Minibinder variants against pyridoxal phosphate homeostasis protein

The starting design is a 79-residue minibinder that rests its second and third helices against pyridoxal phosphate homeostasis protein from Myxococcota.

Target: MLIGVSKRQPIAAIRELAAAGLDAFGENYAQEFRDKRAALADLPALAWHFIGALQSNKVKLVVGDALIHTVDRARLIDAIERRAAQRSCTQEVLIEVQLAPEERKAGVAPDELPALLDHLAGCEHVVCTGLMTIPPVASELETRRYFASLRTLRDRLAASARRNVDLRHLSMGMSADFELAILEGATHVRVGTALFGPRPG

Starting design: REESLEELKQKHAEAKKEAKEVLKGNPELLKDALILSKGGAAIIEYLEEKKPSKEMYEENLKLLRVLLYAIKIYIKAAQ

Binder helix 2 lies along target residues E179, I182 and L183 and also reaches A194 and P198. Helix 3 covers the target's M1, L2, L17 and A20 through L22. On that helix, K62 forms a salt bridge with target D23, and Y74 hydrogen-bonds to the target backbone at T193 and A194. All structures and effects on binding described here are computed predictions, not measurements.

Mutant 1. L29D puts an acid in place of a helix 2 leucine that lies against target P198. The mutant ranks about the same as the start and is not kept. The aspartate only grazes target P198 and R199, and binder Y74 loses its hydrogen bond to the target's T193 backbone, suggesting that neither original contact contributes much.

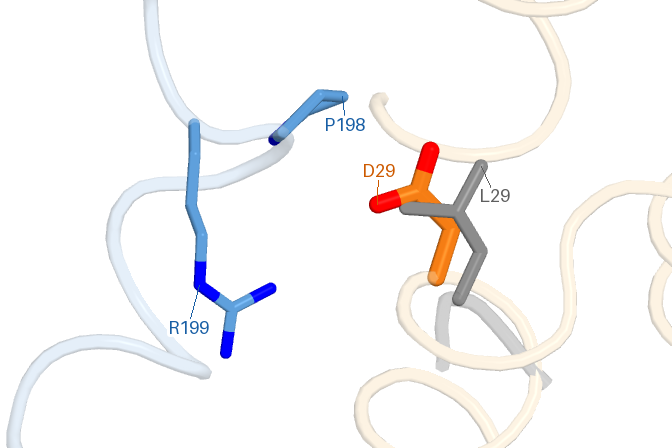
L29D beside target P198 and R199, with the old side chain in gray, the new one in orange and target residues in blue. Here and below, any dashes link polar atoms that lie close in one sampled model; the discussion ignores those that don't recur across predictions.

Mutant 2. A42Q lengthens a helix 2 alanine nestled among target E179, I182 and L183. It ranks worse than the start. The binder cannot be placed reliably, so the new contacts are unknown, but glutamine may be too long for a space that suits a methyl group.

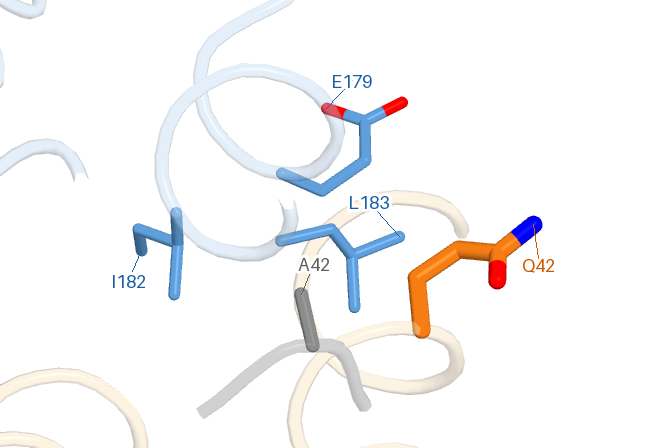
A42Q with target E179, I182 and L183.

Mutant 3. On helix 3, V66R replaces a valine touching target G21 and L22 with a long, positively charged residue. The ranking is worse, and no dependable arrangement emerges. Arginine probably fits poorly where a compact, nonpolar side chain meets this target loop.

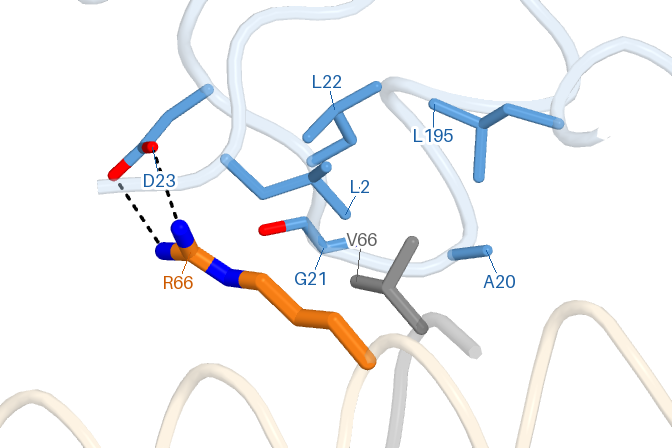
V66R with target L2, A20, G21, L22, D23 and L195.

Mutant 4. A42L offers target E179, I182 and L183 a larger hydrophobic partner than the binder's alanine. This mutant ranks worse, with its position on the target uncertain. Leucine's chemistry should suit I182 and L183, so size is the likelier problem.

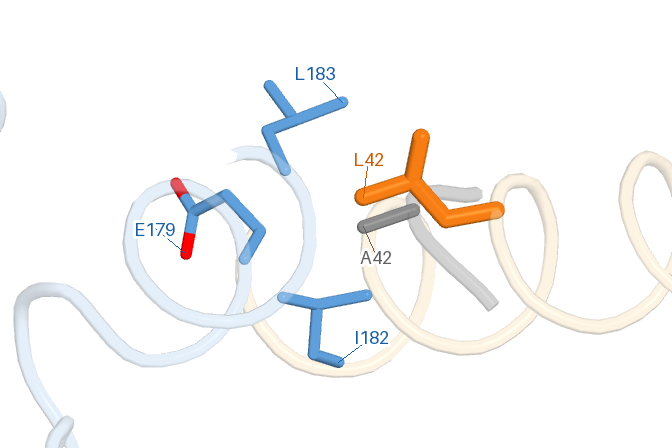
A42L with target E179, I182 and L183.

Mutant 5. A42D turns the same alanine, between target E179, I182 and L183, into a short acid. It ranks below the start and yields no trustworthy complex. A carboxylate here could be repelled by E179 and shielded from water by the two hydrophobic residues.

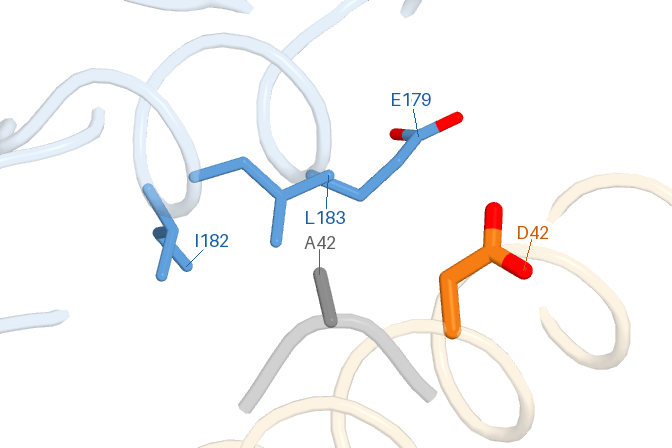
A42D with target E179, I182 and L183.

Mutant 6. K38Y exchanges the helix 2 lysine lying against target E179 for an aromatic residue. The result ranks worse, and the binder's placement is unresolved. A flexible, positive side chain plausibly suits the glutamate better than a rigid, neutral ring.

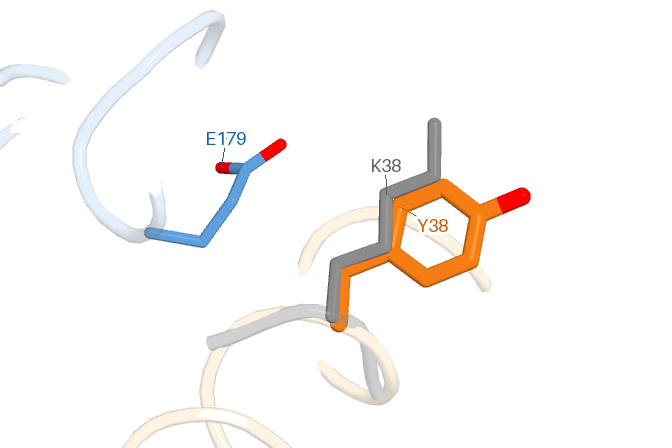
K38Y with target E179.

Mutant 7. K38H substitutes a smaller ring for that lysine next to target E179. Against the start, it ranks worse. There are no reliable contacts to inspect, but histidine is mostly uncharged at neutral pH, so both mutations here may suffer from losing lysine's charge or flexibility.

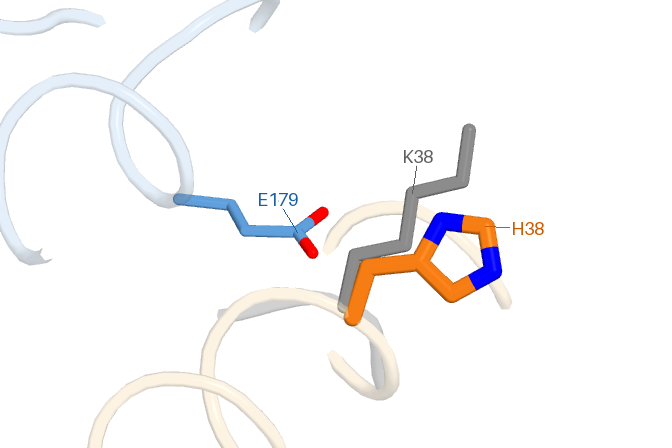
K38H with target E179.

Mutant 8. I43T makes a helix 2 isoleucine that contacts target I182 smaller and more polar. It ranks far better and becomes the best design so far. Threonine only brushes I182, and the helix 3 contacts shift: binder E59 takes over from L63 against target M1, coming near the similarly charged target D23, and binder V66 reaches target L2. Removing bulk may let both helices settle more comfortably.

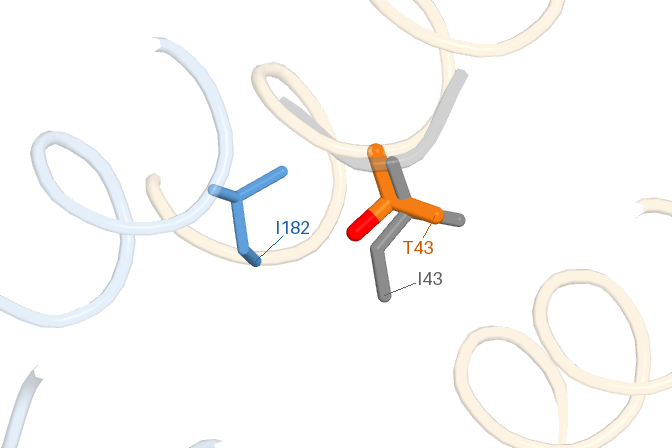
I43T with target I182.

Mutant 9. With I43T carried forward, L36E introduces a charge at the helix 2 leucine covering target A194 and L195. The mutant ranks far worse than the best design so far. It finds no convincing fit, probably because glutamate gives up hydrophobic packing and brings a charge against a nonpolar patch.

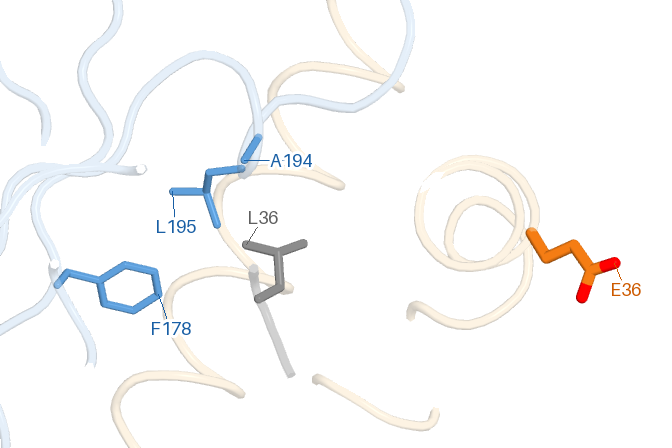
L36E laid onto the earlier design's pose, with target F178, A194 and L195.

Mutant 10. L67Y enlarges a helix 3 leucine that now sits against target F178. The ranking is far worse, and the complex is too uncertain to read. Tyrosine's long ring and hydroxyl may not fit the hydrophobic space that leucine occupies.

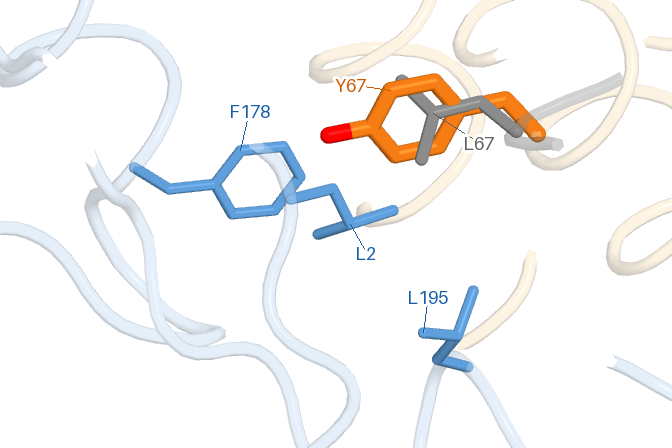
L67Y with target L2, F178 and L195.

Mutant 11. A42K places a positive residue at the binder alanine, which still touches target E179, I182 and L183. It ranks far worse, with no well-defined placement. Lysine could in principle pair with E179, but amide, hydrophobic, acidic and basic replacements have all lost ground, which points to a lack of room.

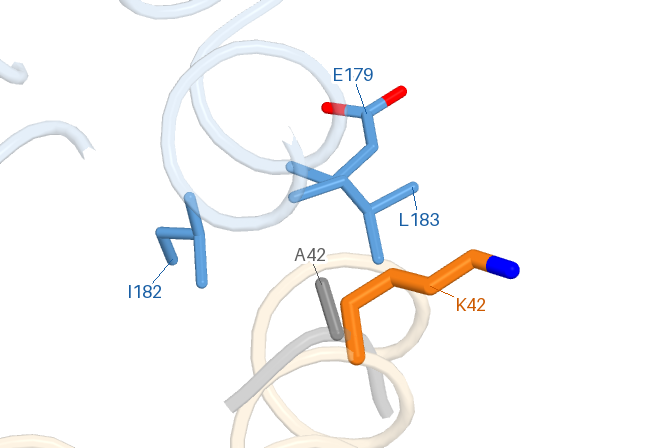
A42K with target E179, I182 and L183.

Mutant 12. L29W swaps the binder leucine on target P198 for a broad aromatic ring. This ranks better and joins I43T in the best design so far. Tryptophan keeps the P198 contact, and binder Y46 gains one with target I182. Binder E59 leaves target M1 and D23, and binder V66 loses target G21. Aromatic rings often stack well on proline, which may explain the gain, though the other shifts could contribute.

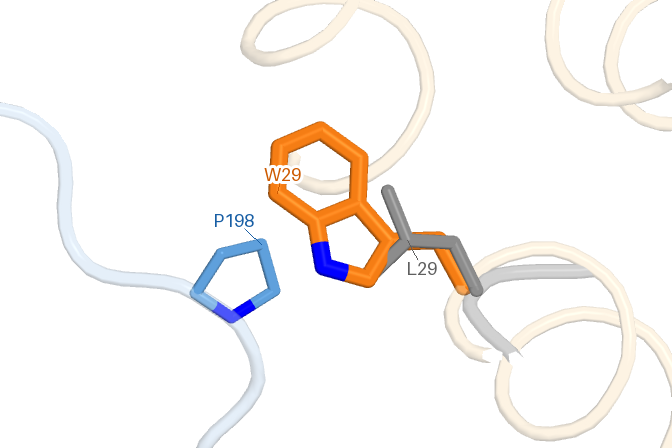
L29W with target P198.

Mutant 13. L63S shortens a helix 3 leucine touching target L2 to a small polar residue. The mutant ranks better, and the mutation is carried forward. Serine hardly reaches L2, while binder I35 meets target S175 and binder E59 returns to target M1 and D23. Binder K38 loses a salt bridge it had with target E179, and binder Y46 leaves target I182. Less bulk may ease the overall fit, but these mixed changes offer no clear explanation.

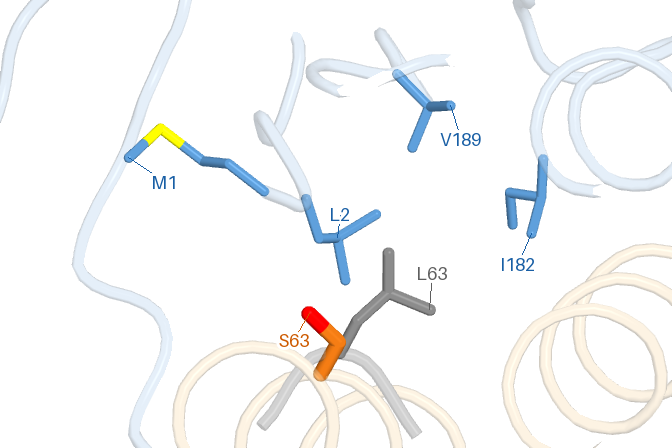
L63S with target M1, L2, I182 and V189.

Mutant 14. T43A trims the binder threonine that lightly touches target I182. It ranks far worse than the best design so far. Alanine makes similarly faint contact, so the contacts do not explain the drop. Since threonine outranks both isoleucine and alanine, its intermediate size or its hydroxyl may matter.

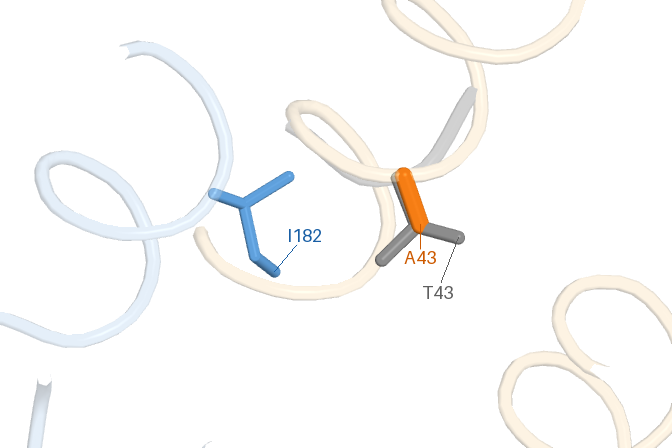
T43A with target I182.

Mutant 15. D32S removes the charge from a helix 2 position resting on target A194. The outcome is a worse ranking, although serine keeps that contact. Aspartate might benefit from attraction to nearby target R199, but no salt bridge is seen to support this.

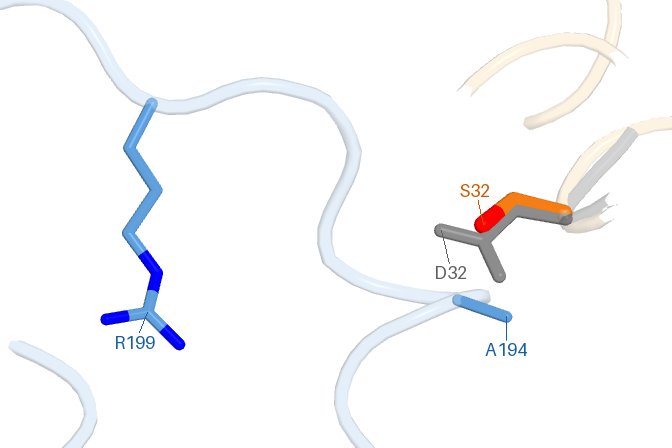
D32S with target A194 and R199.

Mutant 16. W29Y replaces the binder tryptophan on target P198 with a smaller aromatic residue. The ranking is essentially unchanged, and tryptophan stays. Tyrosine also lies against P198, consistent with either ring serving as a partner for the proline.

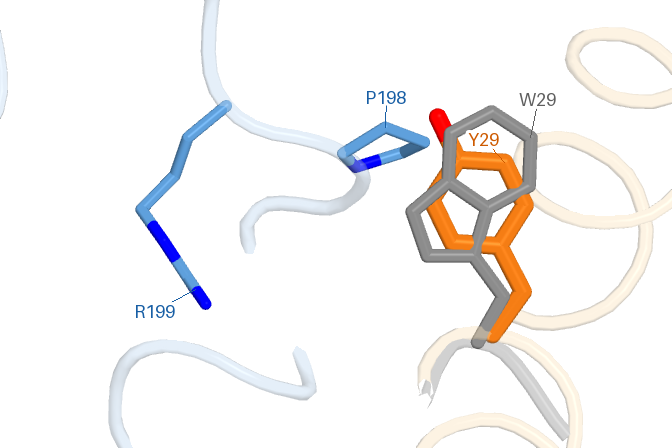
W29Y with target P198 and R199.

Mutant 17. E45I converts a helix 2 glutamate that leans on target L183 into a hydrophobic residue. It ranks about level with the best design so far and is not adopted. Isoleucine preserves the L183 contact, suggesting that the charge matters little here.

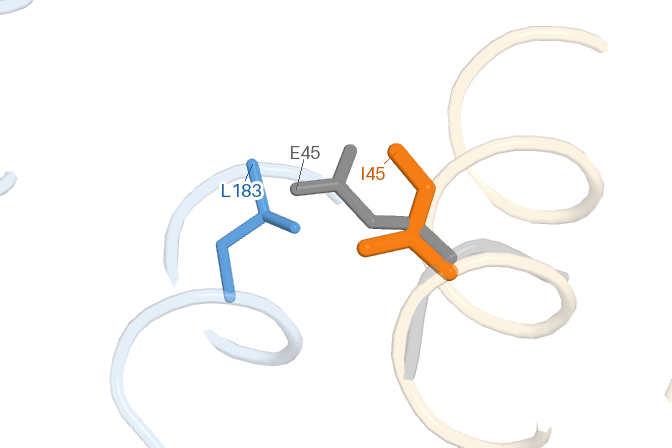
E45I with target L183.

The best design overall carries L29W, I43T and L63S. It ranks far better than the start, and its interface is predicted with confidence.

Final design: REESLEELKQKHAEAKKEAKEVLKGNPEWLKDALILSKGGAATIEYLEEKKPSKEMYEENLKSLRVLLYAIKIYIKAAQ

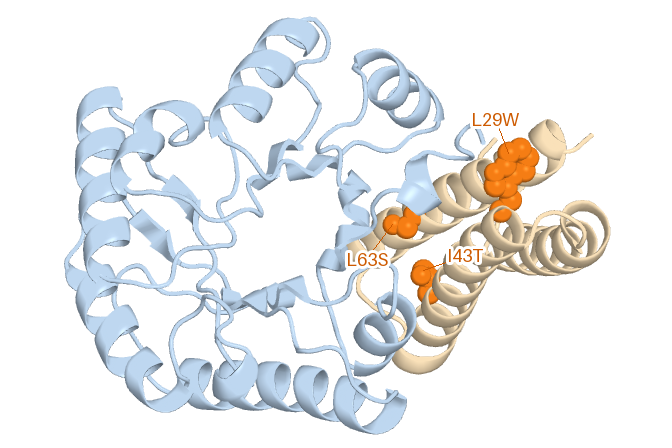
The whole final complex, with the target in pale blue, the binder in pale orange and the side chains that differ from the start as orange spheres.

The predictions favor a binder that covers the target's nonpolar surface with modestly sized aliphatic side chains. Binder L36 sits on target A194 and L195, binder V66 on target L2, G21 and L22, and binder L67 on target L2 and F178. An aromatic residue at binder position 29, either tryptophan or tyrosine, suits target P198. In the final model, binder K62 also pairs with target D23, binder Y69 hydrogen-bonds to target E16, and binder Y74 to the target backbone at A194 and G197, though no mutant tests these three.

Near target I182, predicted binding is best with alanine at binder position 42 and threonine at 43. Serine is preferred to leucine at 63, and the charged binder residues K38 and D32 outrank their tested replacements, while position 45 accepts glutamate or isoleucine. The predictions argue against enlarging the binder's A42, using isoleucine or alanine at 43, placing a ring at 38 or 67, or bringing charge into the hydrophobic contacts at 36 and 66.